The surface covered by the binder was a patch of helices and adjoining loops, with aromatic and aliphatic side chains lying among acidic ones. It belonged to a predicted nucleic acid-binding protein with a PIN domain, from the Rhizobium/Agrobacterium group. All structures and shifts in binding described here were computed, not measured.

Target sequence: MASIDRIYLDTNVFVLAFERKDRSGAILSDLFFNVEKGSMPLFVTSELTLSELLVIPYRNGDAELIEAYAVLLQNDDWLEVVPVKRPVLIQAAMLRSHRKGLKLPDAIHLSSASGAGCSHFLTADMGINVQVAEQEGPLTVLRPDEPTLTSLIESLAR

Starting binder: MERLPFNDFMILFVLKKLVRRMRSGEGEEEREFRSRFLKRAIAATESPDFDPDSPFGRRVRRAIEEIRALQ

Folding the sequences together gives this model.
């Protein structure tokens, strides 16, 4: 596995990790649980992620899940939540100018990952792939499948 | 299609965040949620599937104790 600095978490990763009881979710949760505390959290996401996570809970009237995510999606020892500010938005526009199929939310996530210095981008969204990441710099896209997550855990365990 | 309930890892991570917020003097706005969430967490520790001696289980119980002490 390529050298790992910081790992950006796309919205769907939180659903897999915290709302699912399947094997991928269990491995993701184990990954987050085994994070060593350092000067900087290993995992990064953005305030956009909170907005996306809350749509279905609001539609379902799931007040407890809404409140749980609102508490969870804050800066903590394991997770940094970055704001969506003008430099991120400008870069998202530049990314989309190079790729017509890149949707705005995805461009904002990618720009946020780049701006935070992430080396890896973890997502189940097939619209974000290796070709998009390579065009915009050294950002490796990972899928939250069992082989990839197991390899990642082994790399972090040393 | 109904979303599945959040899992036990959500419980731990939310409890840890609630403790941290209380220690920082924050979290008054989520006081009612914190009370309800604590009850859910306690109920989870009473499940036959909960292993209190695992690293995960010990962290959940410690977080519950910390919230109780800070209230």
């Amino acid at each position: 596995m390529a050298s790992i600095d910081r790992i950006y978490l796309d919205t769907n990763v939180f659903v897999l990790a915290f709302e699912r009881k399947d094997r991928s979710g269990a491995i993701l949760s184990d990954l987050f649980f085994n994070v060593e505390k350092g000067s900087m959290p290993l995992f990064v996401t953005s305030e956009l992620t909170l907005s996306e996570l809350l749509v279905i809970p609001y539609r379902n009237g799931d007040a407890e899940l809404i409140e749980a995510y609102a508490v969870l999606l804050q800066n903590d020892d394991w997770l940094e939540v970055v704001p969506v500010k003008r430099p991120v938005l400008i870069q998202a526009a530049m990314l989309r100018s190079h790729r017509k199929g890149l949707k705005l939310p995805d461009a904002i996530h990618l720009s946020s990952a780049s701006g935070a210095g992430c080396s890896h981008f973890l997502t189940a969204d097939m619209g974000i792939n290796v070709q998009v990441a390579e065009q915009e710099g050294p950002l490796t896209v990972l899928r939250p499948d069992e082989p990839t997550l197991t390899s990642l855990i082994e790399s972090l365990a040393r | 299609m109904e979303r599945l309930p959040f899992n036990d890892f959500m419980i731990l991570f939310v409890l840890k965040k609630l403790v941290r917020r209380m220690r920082s003097g924050e979290g008054e706005e989520e006081r009612e949620f914190r009370s309800r969430f604590l009850k859910r967490a306690i109920a989870a520790t009473e499940s036959p599937d909960f292993d209190p001696d695992s690293p995960f289980g010990r962290r959940v119980r410690r977080a519950i104790e910390e919230i109780r002490a800070l209230q």

The 71-residue minibinder laid its first helix across the patch, flanked by its N-terminal loop and its second and third helices. Each design was made from and compared with the reference, the best design up to that point, which was initially the starting binder. Changes were always to the binder.

With Met10 changed to Leu, in the first helix, affinity was predicted to fall sharply. Methionine had reached the target's Phe18, Ala68, Tyr69 and Leu72, whereas leucine kept only Phe18 and Ala68. Both are hydrophobic, so the long, flexible shape of methionine probably suited this site better than a branched one. The change was dropped.

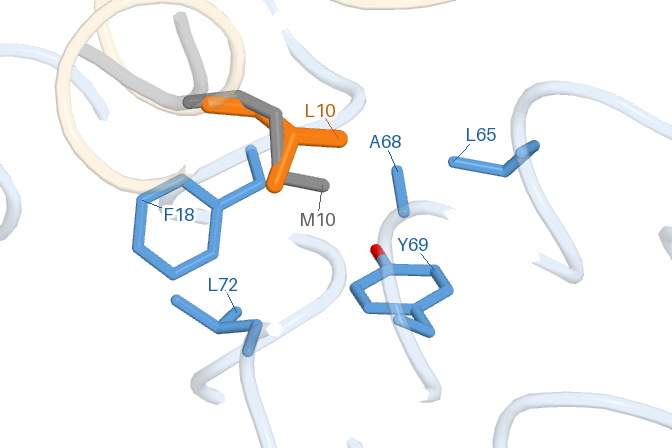
Met10 to Leu, with the old side chain in gray, the new one in orange and target residues, including Phe18, Ala68, Tyr69 and Leu72, in blue. In every panel, a dashed line is a polar contact in that particular model; the discussion ignores those that don't recur across predictions.

The design with Arg3 to Val had a predicted affinity similar to the reference. Neither side chain at this N-terminal loop position held a lasting contact with the target, which may be why removing the charge mattered little. The reference stayed.

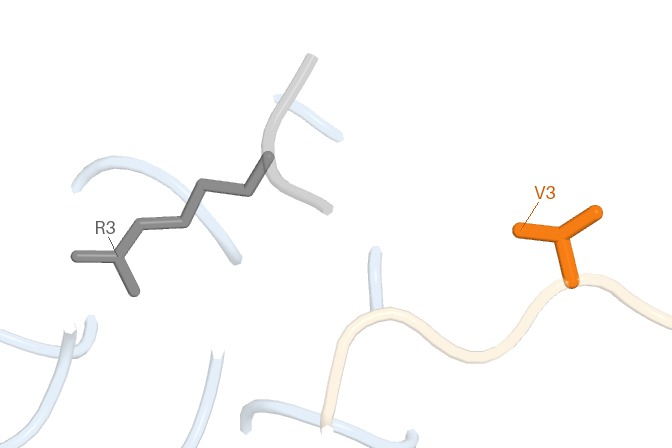
Arg3 to Val, with the old binder laid onto the new pose and no target residue near enough to draw.

What Asn7 to Glu and Phe56 to Leu together produced was much weaker predicted binding. From the loop, Asn7 had hydrogen-bonded to the backbone of the target's Ala17, Phe18 and Arg20. Glutamate, which is longer and has no side-chain donor, lost these bonds and merely leaned on Phe18. Position 56, in the third helix, lay off the interface in both forms. The lost bonds were the likelier cause, though the changes were not separated, and neither was kept.

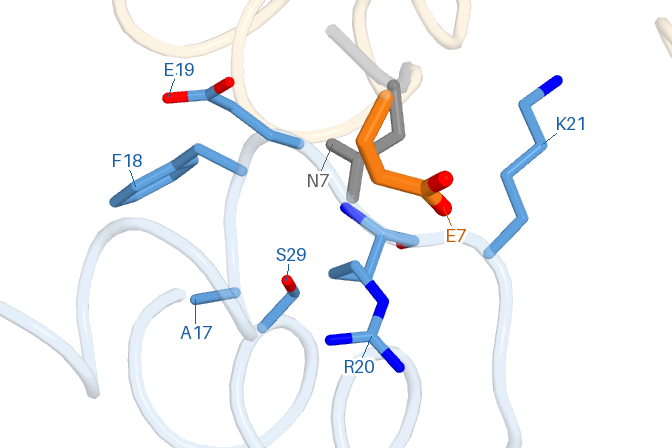
Asn7 to Glu beside the target's Ala17, Phe18 and Arg20.

Arg21 to Tyr with Phe33 to Lys was a probable impairment, and a large one. In the first helix, Arg21 had hydrogen-bonded to the target's Gln74; in the second, the binder's Phe33 had rested on the target's Glu67, Ala68 and Val71. The new complex could not be modelled reliably, so its contacts were unknown. A charge in place of that ring was plausibly costly, but either change could have been responsible. Both were discarded.

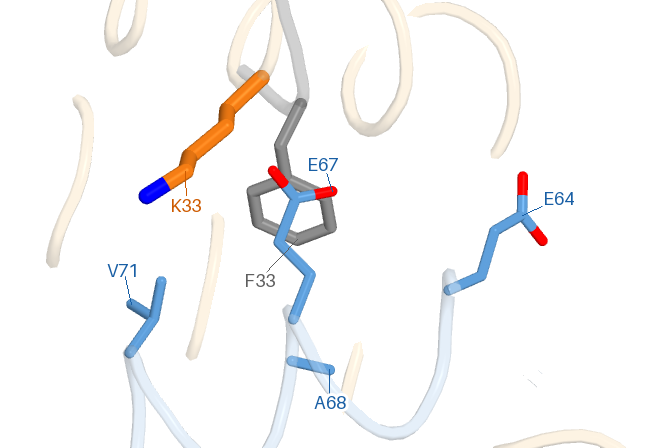
Phe33 to Lys near the target's Glu64, Glu67, Ala68 and Val71.

When the binder carried Leu4 to Tyr, its predicted affinity held steady. This loop position made no persistent target contact with either residue. Small shifts elsewhere, such as Met10 trading the target's Leu72 for Leu65, had no evident net effect, and the reference stood.

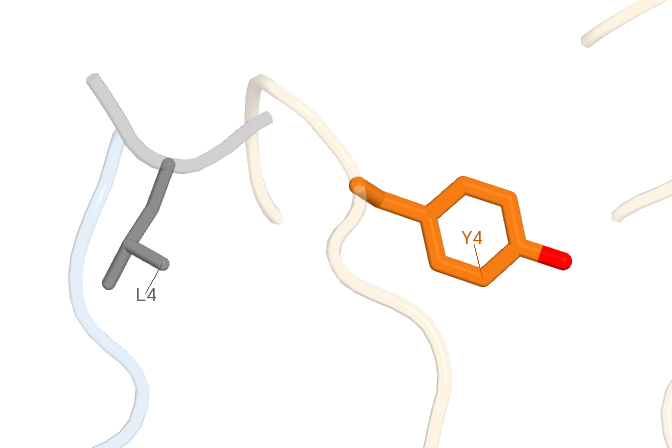
Leu4 to Tyr, with the old binder superimposed on the new pose and no target residue within drawing range.

For Val14 to Leu combined with Arg59 to Ala, computed affinity was far lower than the reference. Val14, in the first helix, had touched the target's Ala68, and leucine extended to Val71 and Leu72 as well. Position 59, in the third helix, still met the target's Phe33. The added contacts did not explain the loss, although the binder's Leu18 came away from Val71, which might reflect crowding by the larger residue. The pair was set aside.

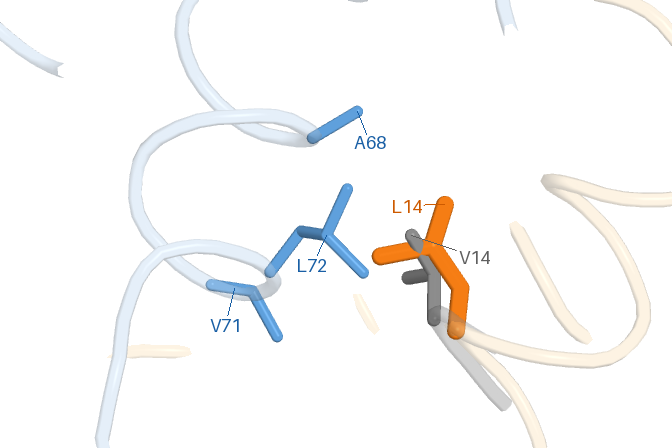
Val14 to Leu among the target's Ala68, Val71 and Leu72.

Phe33 to Ile, made alone, produced much weaker modelled binding. Isoleucine kept the target's Glu67 but no longer reached Ala68 or Val71, and the binder's Arg21 lost its hydrogen bond to Gln74. Hydrophobicity alone seemed insufficient here, with the reach and flat face of the ring needed to cover the target helix. Phenylalanine was retained.

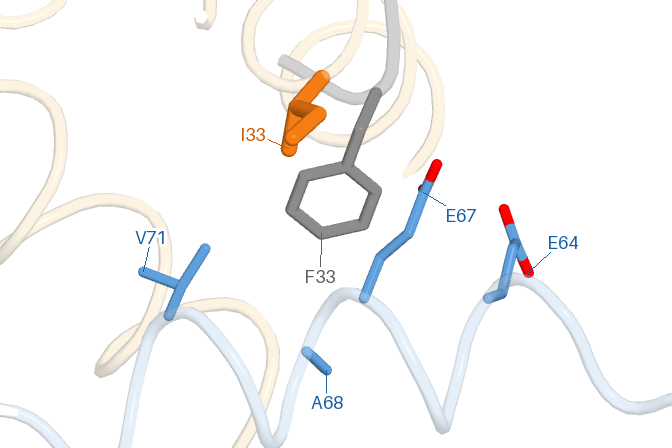
Phe33 to Ile opposite the target's Glu67, Ala68 and Val71.

Leu18 to Asn was a probable severe impairment. Leucine, in the first helix, had lain against the target's Val71, and the asparagine design gave no trustworthy placement on the target. A polar amide is a poor partner for valine and favors helices less than leucine, so either the contact or the binder's fold may have suffered. The change was rejected.

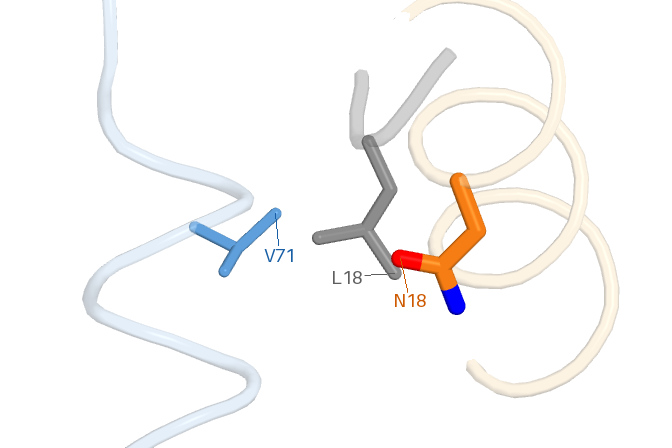
Leu18 to Asn next to the target's Val71.

With Asn7 changed to Thr, affinity was expected to fall. Threonine still hydrogen-bonded to the backbone of the target's Ala17 and Phe18 and added a contact with Glu19, but the backbone bond to Arg20 was gone. Asparagine's amide, which both donates and accepts, appeared to match this target loop better than either a short hydroxyl or the earlier carboxylate. Asn7 stayed.

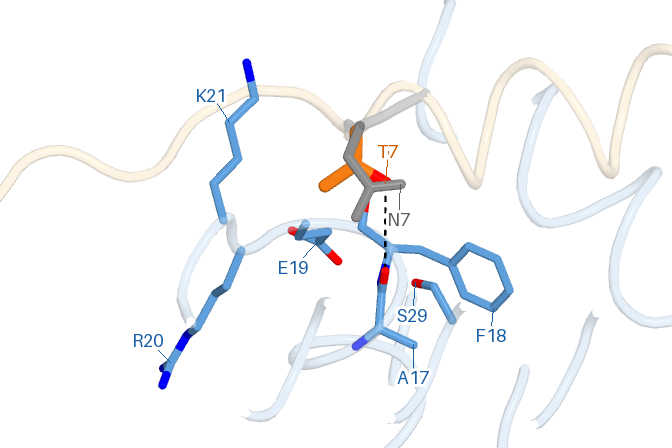
Asn7 to Thr alongside the target's Ala17, Phe18, Glu19 and Arg20.

The design with Arg3 to Tyr came out close to the reference in predicted affinity. Like arginine and valine, the aromatic residue found no stable partner on the target, consistent with a position outside the interface. It was not adopted.

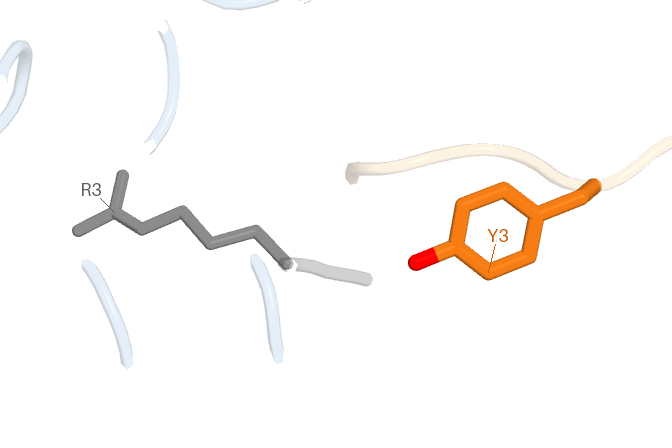
Arg3 to Tyr, with the old binder overlaid on the new pose and no target residue close enough to show.

What Pro55 to Arg produced was tighter predicted binding. Proline, in the third helix, had made no sustained target contact, whereas arginine lay against the target's Phe33 and hydrogen-bonded to Asn34. The binder's Val14 also gained Val71. A long side chain able to cover an aromatic ring and end in a polar bond probably extended the interface. This design became the reference.

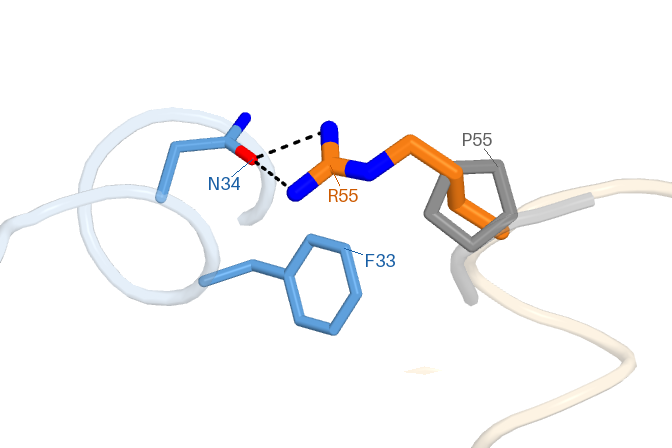
Pro55 to Arg with the target's Phe33 and Asn34.

Phe37 to Trp, in the second helix, was a probable impairment. Phenylalanine had held no regular target contact in the reference, while tryptophan hydrogen-bonded to the target's Glu67 and touched Ala68. However, the binder's Val14 and Phe33 both lost Ala68, and its Leu18 lost Val71. The bulky indole seemed to have displaced better-fitting neighbors, and it was dropped.

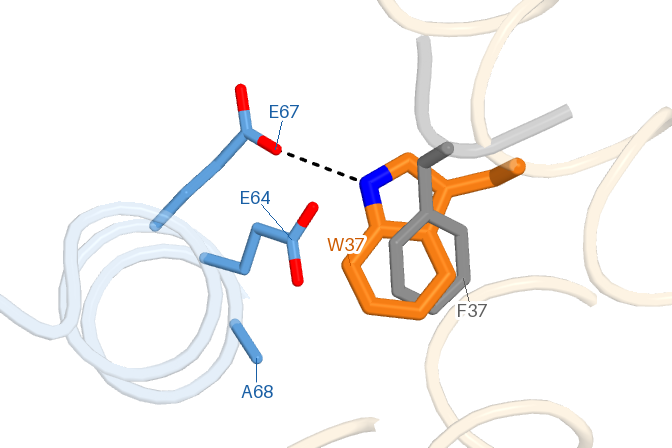
Phe37 to Trp facing the target's Glu64, Glu67 and Ala68.

When the binder carried both Phe13 to His and Arg20 to Lys, in the first helix, predicted affinity fell. Phe13 had sat among the target's Phe18, Phe32, Phe33 and Trp78; histidine kept those neighbors and added Leu72. Lysine preserved the salt bridges to the target's Asp76 and Asp77. These contacts did not account for the decline, though a polar ring in an aromatic pocket was a plausible cost. Neither change was isolated or kept.

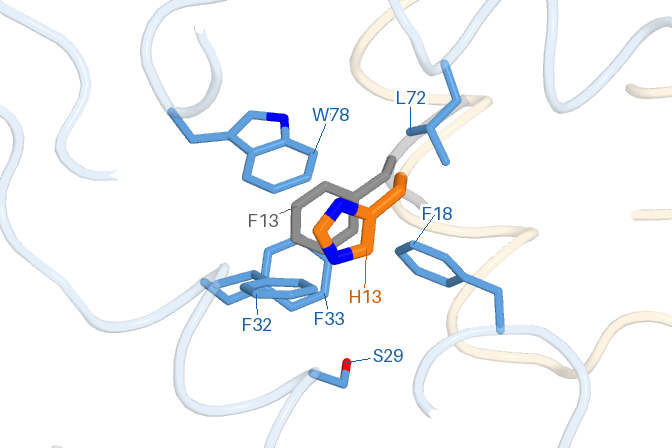
Phe13 to His amid the target's Phe18, Phe32, Phe33, Leu72 and Trp78.

For Arg59 to Asn, computed affinity was similar to the reference. The shorter, neutral residue still touched the target's Phe33, suggesting that this contact did not depend on arginine's length or charge. The reference was unchanged.

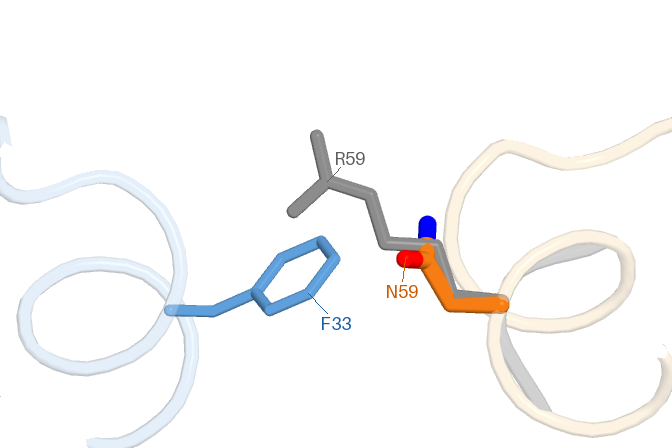
Arg59 to Asn beside the target's Phe33.

Phe13 to Ile together with Arg59 to Lys produced much weaker predicted binding. Isoleucine lost the target's Phe18, Phe32, Phe33 and Trp78 and touched only Leu72, while lysine maintained the contact with Phe33. Since position 59 had tolerated asparagine, the vacated aromatic pocket was the more likely cause, although isoleucine was not tried alone. Both changes were discarded.

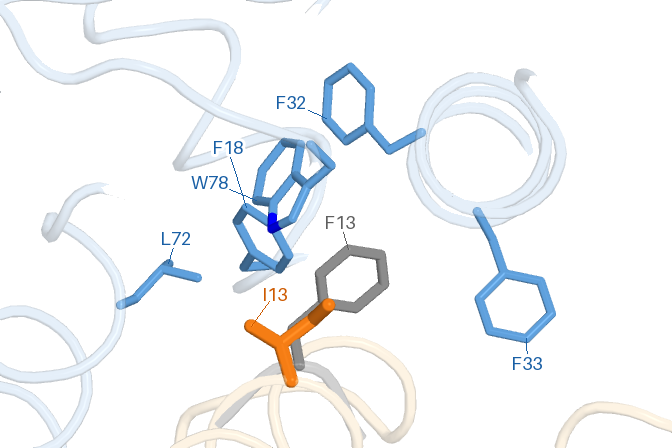
Phe13 to Ile with the target's Phe18, Phe32, Phe33, Leu72 and Trp78.

Phe9 to Glu paired with Arg59 to Asn was a probable improvement. Glutamate, in the first helix, touched the target's Phe18 and Ser29 as phenylalanine had, and Asn59 stayed on the target's Phe33. Elsewhere, the binder's Arg55 exchanged its hydrogen bond to Asn34 for a salt bridge with Asp30, and its Lys16 and Lys17 gained the target's Phe33 and Asp76, respectively. Arg59 to Asn alone had made little difference, which pointed to Glu9 or the combination, perhaps acting through these neighbors. Both changes were carried into the new reference.

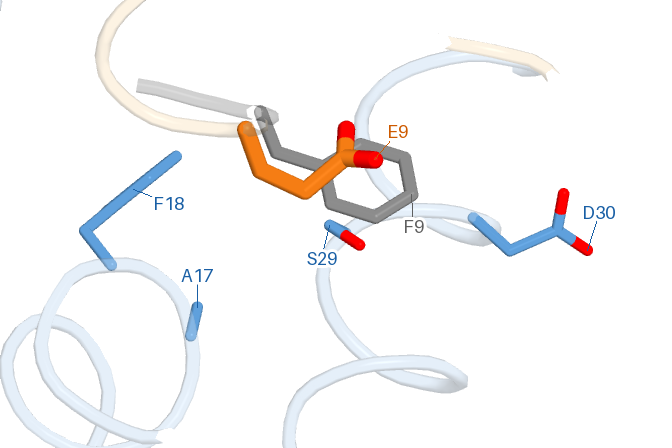
Phe9 to Glu near the target's Phe18, Ser29 and Asp30.

With Phe13 changed to Gln, affinity was predicted to fall. Glutamine kept the target's Phe18 and Trp78 and formed a hydrogen bond to the latter, but lost Phe32 and Phe33. The new bond apparently did not repay the loss of a large nonpolar ring from the pocket. Phe13 was retained.

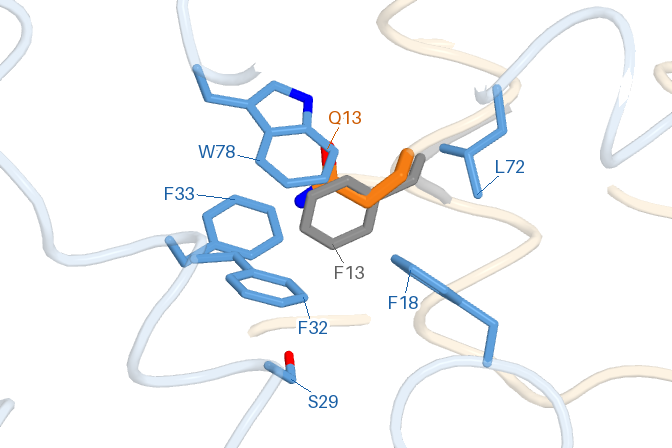
Phe13 to Gln among the target's Phe18, Phe32, Phe33 and Trp78.

The design with Pro5 to Lys and Phe13 to Val had lower predicted affinity than the reference. Proline, in the loop, had rested on the target's Leu65, whereas lysine only grazed Phe18 and Glu19. Valine kept much of the pocket and added Leu72 but lost Phe32, and the binder's Arg55 and Asn59 both left the target's Phe33. An underfilled pocket would fit the other results at position 13, though the loop change may have contributed. Neither was kept.

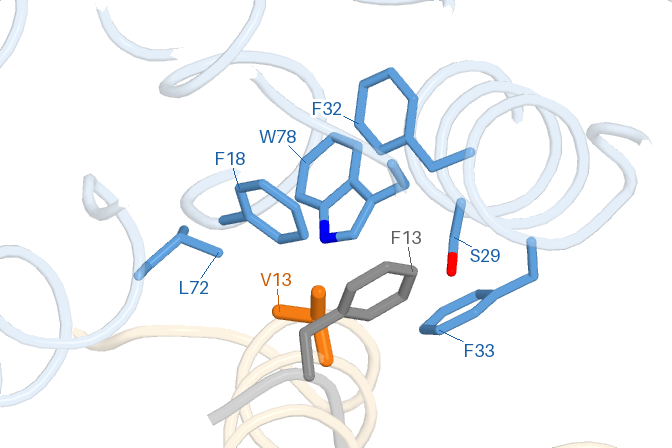
Phe13 to Val surrounded by the target's Phe18, Phe32, Phe33, Leu72 and Trp78.

The best design overall carried Phe9 to Glu, Pro55 to Arg and Arg59 to Asn. Its interface was modelled with confidence, and it was predicted to bind far better than the starting binder.

Final binder: MERLPFNDEMILFVLKKLVRRMRSGEGEEEREFRSRFLKRAIAATESPDFDPDSRFGRNVRRAIEEIRALQ

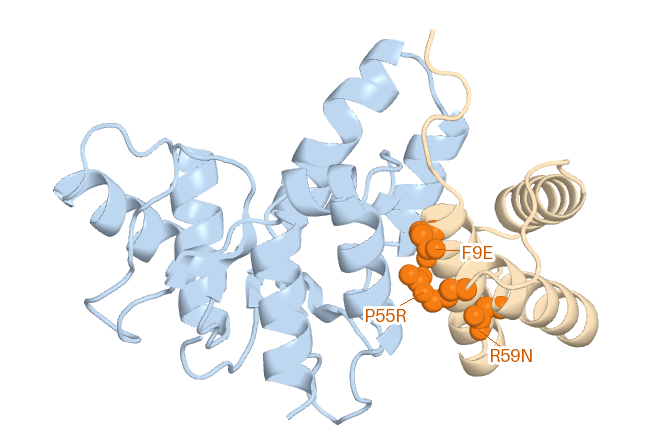
The whole final complex, with the target in pale blue, the binder in pale orange and the side chains that differ from the start as orange spheres.

The predictions favored a closely fitted nonpolar center on the binder: Phe13 in the pocket of the target's Phe18, Phe32, Phe33 and Trp78, flexible Met10 reaching Tyr69 and Leu72, and Leu18 and the binder's Phe33 covering Val71. Around it they favored Asn7 bonding to the target's loop backbone, Arg55 reaching the target's Phe33 and Asp30, and Glu9 in company with Asn59. The binder's Arg20, Arg36 and Arg40 met the target's acidic Asp76, Asp77, Glu67 and Glu64 in the model, though their individual worth was not tested. Positions 3 and 4 tolerated the changes tried. The predictions disfavored smaller or polar replacements in the nonpolar center, leucine at 10, the loss of the amide at 7, and extra bulk at 37 and possibly 14, where new contacts came at the expense of existing ones.